Designing a minibinder for a cyanobacterial universal stress protein

The target is a universal stress protein from Cyanophyceae.

Target sequence: MSFHQILVAIDQSNLCEAVFSQALNLAELNQAKLMLLHCINSEILGESTITMPLDMGLYPPMVNTAYENQNNIMQQRLEESKAMLRRYCETASSRGITTEFDYKIGDPGQYLCQVARNWGADLIVLGRRGHKGLTEVFLGSVSNYVLHNAHCSVLVIQ

Starting minibinder: DLKGIEYYEVTLVIDPGNRATVRFAYYKDGELKQERFLMFQVPPSMTVDDIQAIIDEAYRPFVKDVKADQ

Here is the predicted structure of the unmutated complex.
């Protein structure tokens, strides 16, 4: 069996370098195209540590400040994600692999399956656990969702 | 006024090391909504038609993805 279009889930977990390296090796062996996808979880960005007063008063300036702080954090996360993806993409292209990268804000499992379908992936490569995975769980929520919902083969890196 | 206006932008840069970088971008109401990047090597034997074919092949799935997110 050969793979021609390999989608790689990129995150900031300890497994990410191994996930990318294995996918790149497969892409080289198969002369495949590579797509790198990173999903920023909106719940993480929305869980900012900004504390509202408990007096139930309406304090528009404090609400505006909390909103502005979340926007600044989101913009920094986006730029960090693009820089990370660009670095991986440059590594792959320097080895002769046609590589794309994209990023989404939202549910990683759903976006991985959607992008795989629309891009025509014949393999999805991801880690056993994501950024928030529990160490005692065999599969993280993202890998479990993708295994049950993907239209194509899935490679889980441990 | 850009309200209600949707458009796509495709840009190509070829570096001195013969690496092509292509950016696909989707704008709605003057705001960037989605973007995707494509990188590939441009060996001396690659023609302009070859480059265009690579870009077109990557563009269609990007557009499909944009429409799915709407």
């Amino acid at each position: 069996m050969s793979f021609h279009q390999i989608l790689v889930a990129i995150d900031q977990s300890n497994l990410c370098e191994a996930v990318f390296s294995q996918a790149l090796n497969l892409a080289e062996l198969n002369q495949a195209k590579l797509m790198l996808l990173h999903c920023i979880n909106s719940e993480i960005l929305g869980e900012s540590t900004i504390t509202m007063p408990l007096d139930m008063g309406l304090y528009p300036p404090m609400v505006n400040t909390a909103y502005e702080n979340q926007n600044n954090i989101m913009q920094q996360r986006l730029e960090e994600s693009k820089a990370m993806l660009r670095r991986y993409c440059e590594t792959a292209s320097s080895r002769g692999i046609t590589t794309e990268f994209d990023y989404k804000i939202g549910d990683p499992g759903q976006y991985l399956c959607q992008v795989a379908r629309n891009w025509g992936a014949d393999l999805i490569v991801l880690g056993r656990r994501g950024h928030k995975g529990l160490t005692e769980v065999f599969l993280g929520s993202v890998s479990n969702y993708v295994l049950h919902n993907a239209h194509c083969s899935v490679l889980v890196i441990q | 006024d850009l309200k209600g206006i949707e458009y796509y932008e495709v840009t190509l840069v070829i570096d001195p090391g013969n690496r092509a970088t292509v950016r696909f971008a989707y704008y709605k109401d003057g705001e960037l909504k989605q973007e995707r990047f494509l990188m590939f090597q441009v060996p001396p034997s690659m023609t302009v038609d070859d480059i265009q074919a690579i870009i077109d092949e990557a563009y269609r799935p990007f557009v499909k993805d944009v429409k799915a997110d709407q």

All structures and binding effects described here are computed, and none has been measured.

Round 1. How would you characterise the binding outcome of Q41M? The binder's Q41, on its third strand, hydrogen-bonds to the backbone of target S93. Prediction: improved binding, and Q41M joins the parent sequence, the best design so far. The methionine rests against S93, while binder R19 gains hydrogen bonds to target S93 and S94. Binder D65 gains contact with target N118 but loses its bonds to K104 and Q114. The benefit may come from the new packing, from R19, or from both.

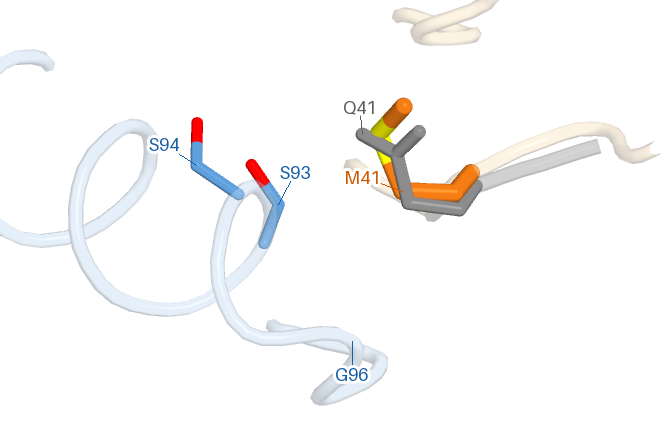
Q41M near target S93, S94 and G96, with the old side chain gray, the new one orange and target residues blue. Only one of the repeated predictions is pictured each time, with dashes for its possible hydrogen bonds; the text goes by what most predictions agree on, which may be fewer bonds.

Round 2. Relative to the parent sequence, is E35Q/F37W a tighter or a looser binder? On the third strand, E35 forms a salt bridge with target K82, and both hydrogen-bonds to and lies against target Y103. F37 pairs backbones with target F101 and packs against it. Prediction: much looser, so the parent stands. W37 keeps the F101 contacts and reaches K82, but Q35 only grazes target D102 and Y103. The lost salt bridge is a likely cost, although the larger ring may contribute.

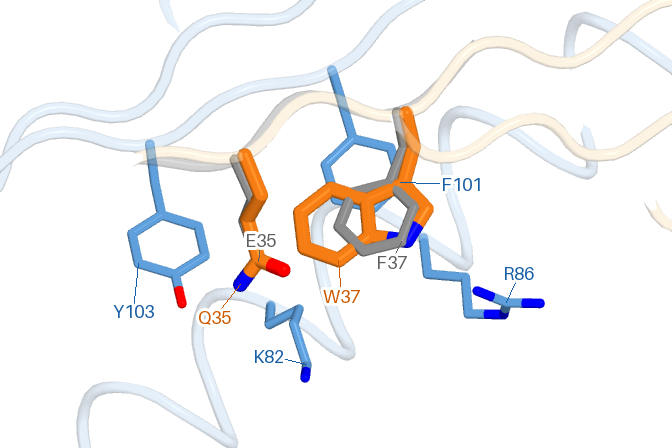
E35Q/F37W with target K82, R86, F101 and Y103.

Round 3. Is L38H/P61D an upgrade for binding? L38, on the third strand, lies against target E100, and P61, in the binder's helix, against target W119. Prediction: no, it is a large downgrade, and neither edit is kept. The variant has no reliable modelled placement on the target. Both edits make a nonpolar contact more polar, which may be the trouble, but their effects cannot be separated.

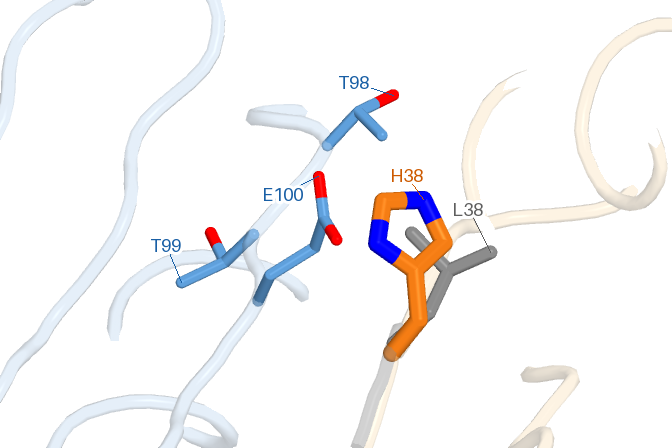
L38H laid onto the earlier design's pose, with target T98, T99 and E100.

Round 4. What does L38F/F40P do to binding? L38 contacts target E100, and F40, further along the strand, covers target T98. Prediction: severely impaired binding, leaving the parent unchanged. No convincing complex emerges. Proline lacks a backbone NH and often distorts strands, so it could upset the pairing with the target, though the added bulk at 38 may also matter.

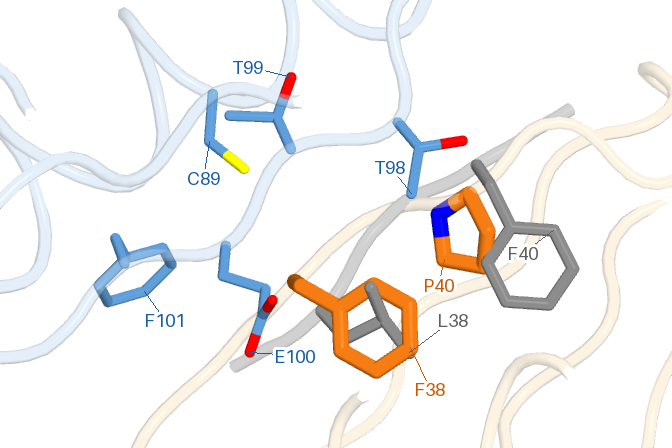
L38F/F40P laid onto the earlier design's pose, with target C89, T98, T99, E100 and F101.

Round 5. Does E35H/E57D bind more tightly or more loosely than the parent sequence? E35 engages target K82 and Y103, while E57, in the helix, forms a salt bridge with target K33. Prediction: far more loosely, and the pair is dropped. The binding arrangement is uncertain. Aspartate preserves the charge at 57, whereas histidine removes it at 35, making E35H the likelier cause.

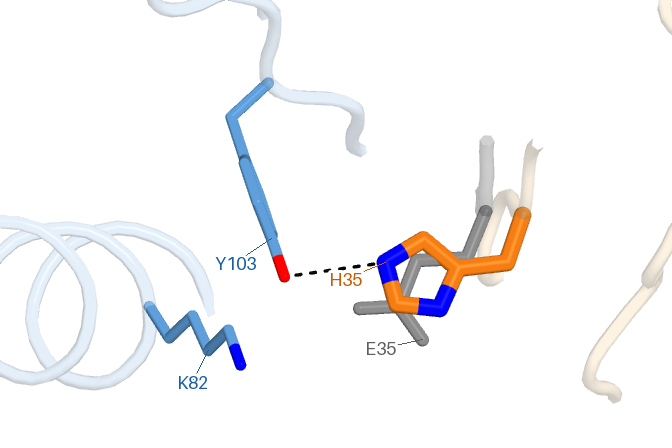
E35H with target K82 and Y103.

Round 6. Is E35F/L38Y a step up from the parent sequence? E35 pairs with target K82 and Y103, and L38 sits against target E100. Prediction: no, it is a long step down, and the parent stays. The model finds no dependable way to dock this variant. Phenylalanine can supply neither the salt bridge nor the side-chain hydrogen bond of glutamate, but the tyrosine could share the blame.

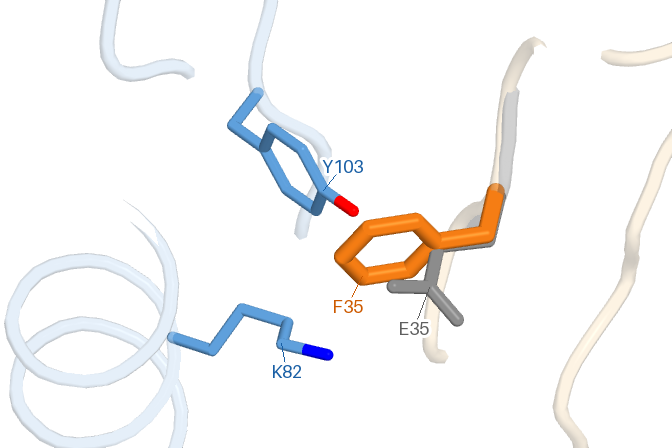
E35F laid onto the earlier design's pose, with target K82 and Y103.

Round 7. How would you describe the effect of E35M on its own? The glutamate again starts out bonded to target K82 and Y103. Prediction: impaired binding, so E35 is retained. The methionine merely brushes target D102 and Y103. Elsewhere, binder Q34 loses its hydrogen bond to target K104, and binder D65 regains one to target Q114. Since methionine is of similar length to glutamate, this single edit suggests that the carboxylate is what matters.

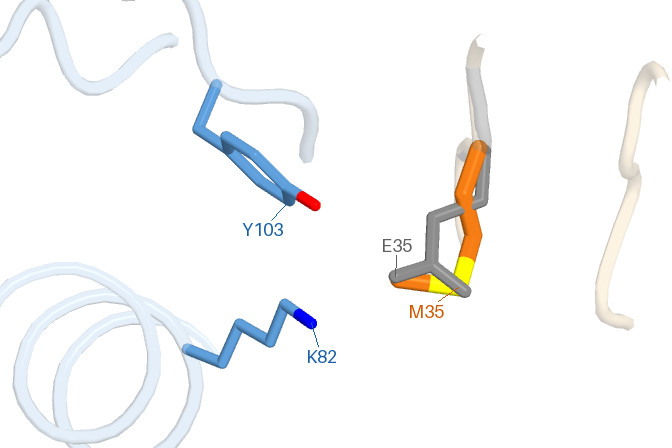
E35M with target K82 and Y103.

Round 8. Compared with the parent sequence, is E35I/M41F tighter or looser? E35 holds target K82 and Y103, and M41 rests on target S93. Prediction: much looser, and both edits are discarded. No trustworthy complex is obtained. Losing the carboxylate probably contributes, so we learn little about whether a ring could fit at 41.

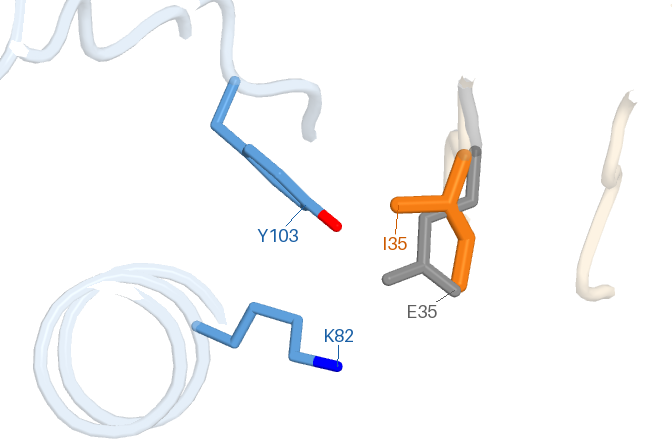
E35I laid onto the earlier design's pose, with target K82 and Y103.

Round 9. Is A58Y/D69E an upgrade? Both positions are in the helix. A58 just skims target E100, while D69 forms a salt bridge with target K104, hydrogen-bonds to Q114 and lies against Y111. Prediction: no, it is a major downgrade, and the parent is kept. The variant's position on the target is unresolved. Tyrosine may crowd a space that suits alanine, or the longer acid may misalign the contacts at 69.

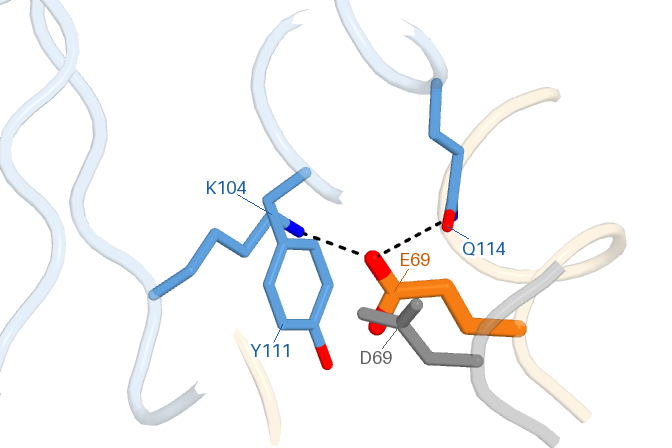
D69E with target K104, Y111 and Q114.

Round 10. What is the binding outcome of R19H? R19, on the binder's second strand, lies along target E90 and hydrogen-bonds to S93 and S94. Prediction: impaired binding, so R19 stays. Histidine touches S93 but loses the hydrogen bonds and the E90 contact. Arginine's reach and multiple hydrogen-bond donors probably let it span this stretch of target helix.

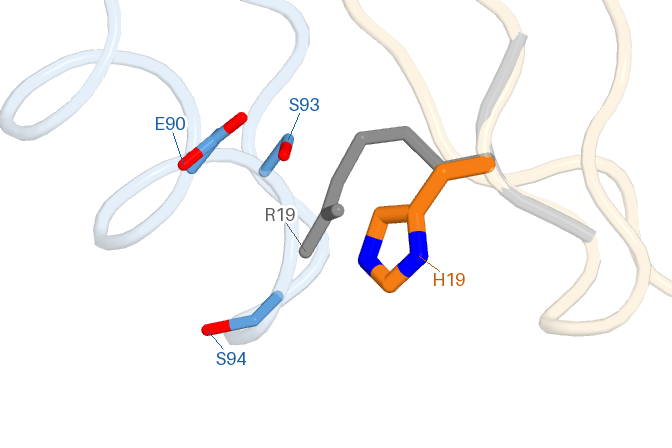
R19H with target E90, S93 and S94.

Round 11. Is R23Q/E57D a tighter or a looser binder than the parent sequence? R23, on the second strand, has no lasting contact with the target, and E57 forms a salt bridge with target K33. Prediction: tighter, and both edits enter the parent sequence. Q23 also makes no steady contact, and D57 only grazes K33 in this model. The contacts do not explain the gain, and neither edit can be credited alone.

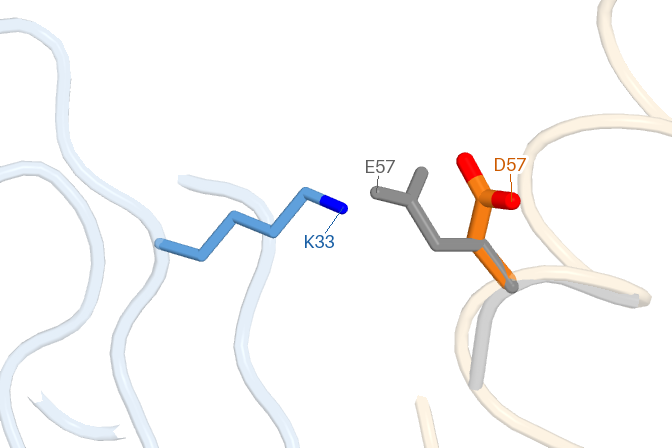
E57D with target K33.

Round 12. Does Q52L/D69N improve on the parent sequence? Q52, in the helix, makes no consistent target contact, while D69 has a salt bridge to target K104 and a hydrogen bond to Q114. Prediction: yes, it is an upgrade, and both edits are carried forward. L52 stays clear of the target, and N69 keeps the Q114 bond. Binder D65 now pairs with K104, though it loses contact with target V115 and its hydrogen bond to N118. Binder Q34 loses its bond to K104. Perhaps one acid suffices near that lysine, or leucine steadies the helix; the paired edits leave this open.

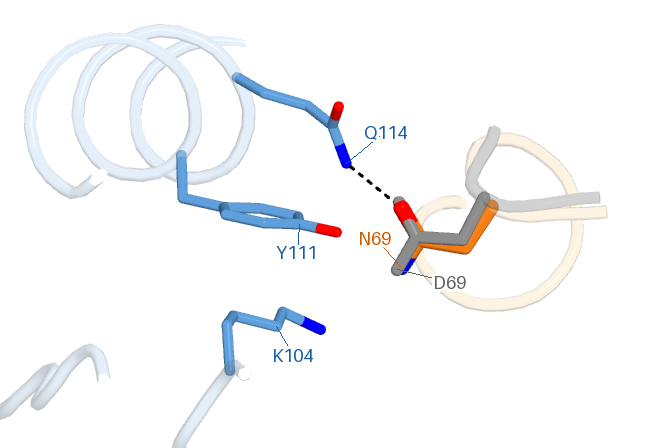
D69N with target K104, Y111 and Q114.

Round 13. How would you characterise the outcome of L38I/D65N? L38 contacts target E100. D65, in the helix, bonds to target K104 and Q114 but sits near the like-charged target D102. Prediction: greatly impaired binding, so the parent stands. I38 touches target T98 as well as E100, N65 hydrogen-bonds to target Y111 and Q114, and binder N69 gains a hydrogen bond to K104. With both 65 and 69 neutral, however, K104 has no salt bridge to the binder. That loss may outweigh the relief of repulsion, although L38I is not ruled out as a cause.

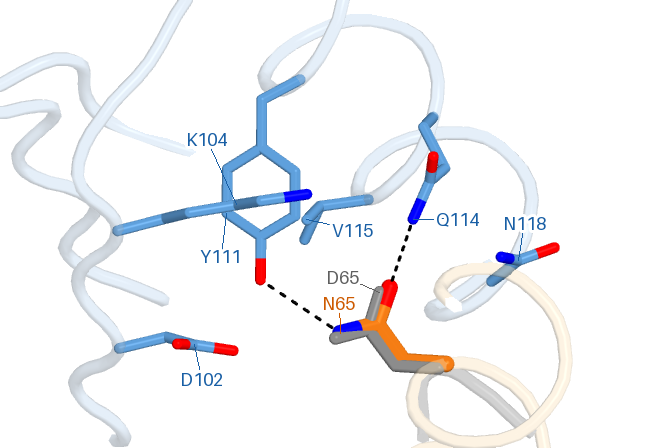
D65N with target D102, K104, Y111, Q114, V115 and N118.

Round 14. Relative to the parent sequence, is R19Y/D65N tighter or looser? R19 lies along target E90 and hydrogen-bonds to its backbone and to S93 and S94. D65 bonds to target K104 and Q114. Prediction: far looser, and neither edit is adopted. Y19 leans on the serines without hydrogen bonds, and binder M39 trades contact with target R86 for S93. N65 again bonds to Y111 and Q114 without the salt bridge. A second large drop casts suspicion on D65N, but losing R19 probably costs something too.

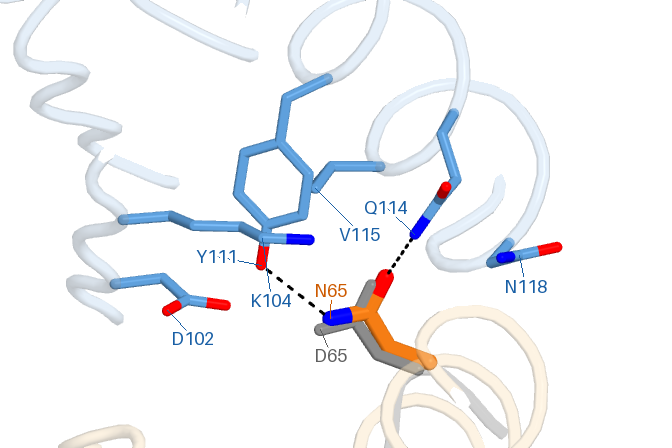
D65N with target D102, K104, Y111, Q114, V115 and N118.

Round 15. Is E35Y/P61Y an upgrade for binding? E35 engages target K82 and Y103, and P61 sits against target W119. Prediction: no, it is a steep downgrade, and the parent is unchanged. The modelled docking is unreliable. Tyrosine cannot replace the charge at 35, and at 61 it may be too large for the space beside W119.

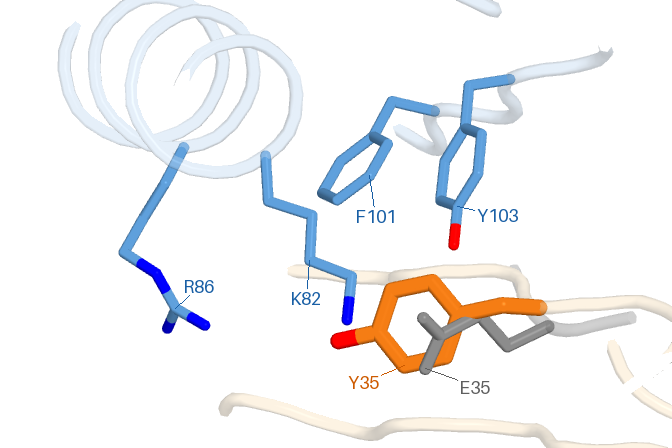
E35Y with target K82, R86, F101 and Y103.

Round 16. What happens to binding with F37R/M41T? F37 packs against target F101 and pairs with its backbone, while M41 contacts target S93. Prediction: badly impaired binding, so both edits are set aside. No credible arrangement is found. Arginine would put positive charge near target K82 and R86, and threonine would shorten the side chain at 41. Either change could be responsible.

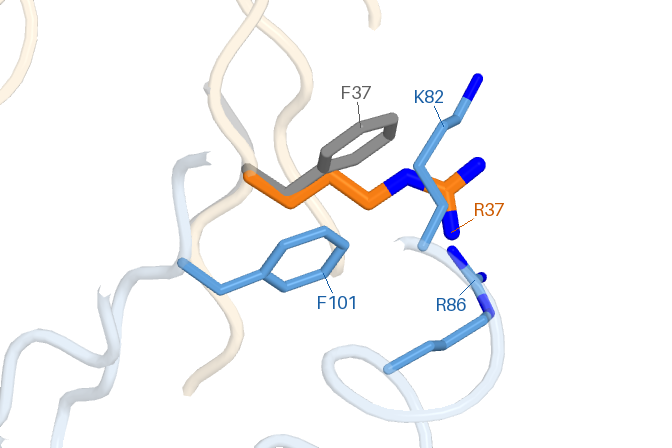
F37R laid onto the earlier design's pose, with target K82, R86 and F101.

Round 17. Does R19H/I54M bind more tightly or more loosely than the parent sequence? R19 bonds to target E90, S93 and S94, while I54, in the helix, scarcely reaches target T98. Prediction: more loosely, and the parent stays. M54 now packs against T98, but H19 only rests on S94. Binder M39 loses contact with target R86, and binder M41 with target S93. As in round 10, losing arginine's hydrogen bonds is the likely cost.

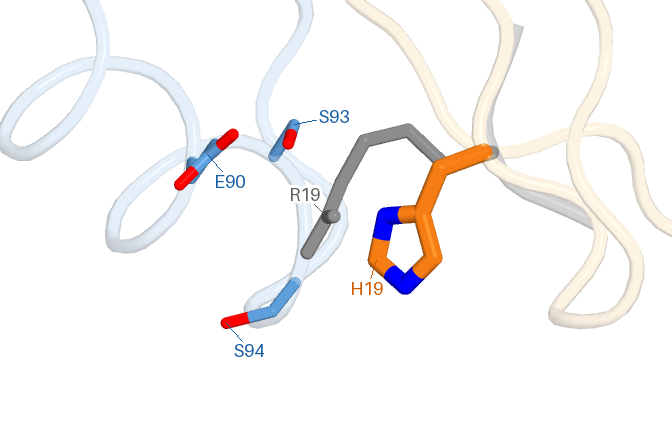
R19H with target E90, S93 and S94.

The best design overall comes from round 12 and carries R23Q/Q41M/Q52L/E57D/D69N. It is predicted to bind far better than the starting design, with a confidently modelled interface.

Final sequence: DLKGIEYYEVTLVIDPGNRATVQFAYYKDGELKQERFLMFMVPPSMTVDDILAIIDDAYRPFVKDVKANQ

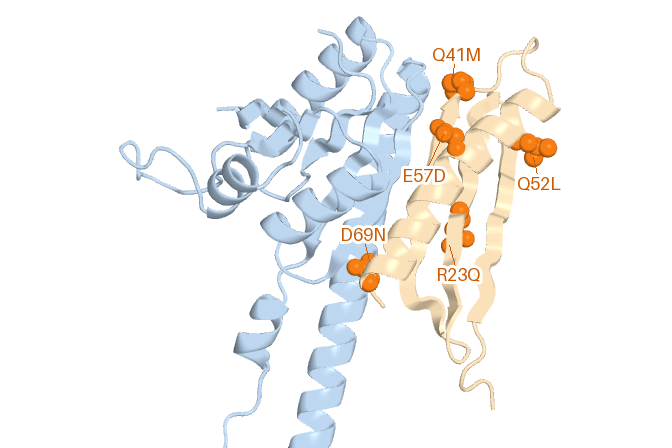
The whole final complex, with the target pale blue, the binder pale orange and side chains that differ from the start as orange spheres.

What, then, does this target want from a binder? The predictions favor a strand that pairs through binder F37 and M39 with the backbone of target F101 and T99. Along it, they favor glutamate at 35 for target K82 and Y103, and methionine over glutamine at 41 against S93. Arginine is preferred at 19, where it spans target E90, S93 and S94. These three positions have support from single edits. The best design also retains R36 for a salt bridge with target D102, and nonpolar side chains from 37 to 40 for packing, though none of these is tested alone.

On the binder's helix, the predictions favor keeping an acid at 65 for target K104, with neutral asparagine acceptable at 69 for Q114. P61 and K64 lie against target W119 and N118, and D57 forms a salt bridge with target K33 in the final model.

The clearest things to avoid are removing the carboxylate at 35 and replacing the arginine at 19. Neutralising both 65 and 69, putting proline in the paired strand, and placing rings at 38, 58 or 61 all accompany large predicted losses, but only in combination with other edits, so those cautions are less certain.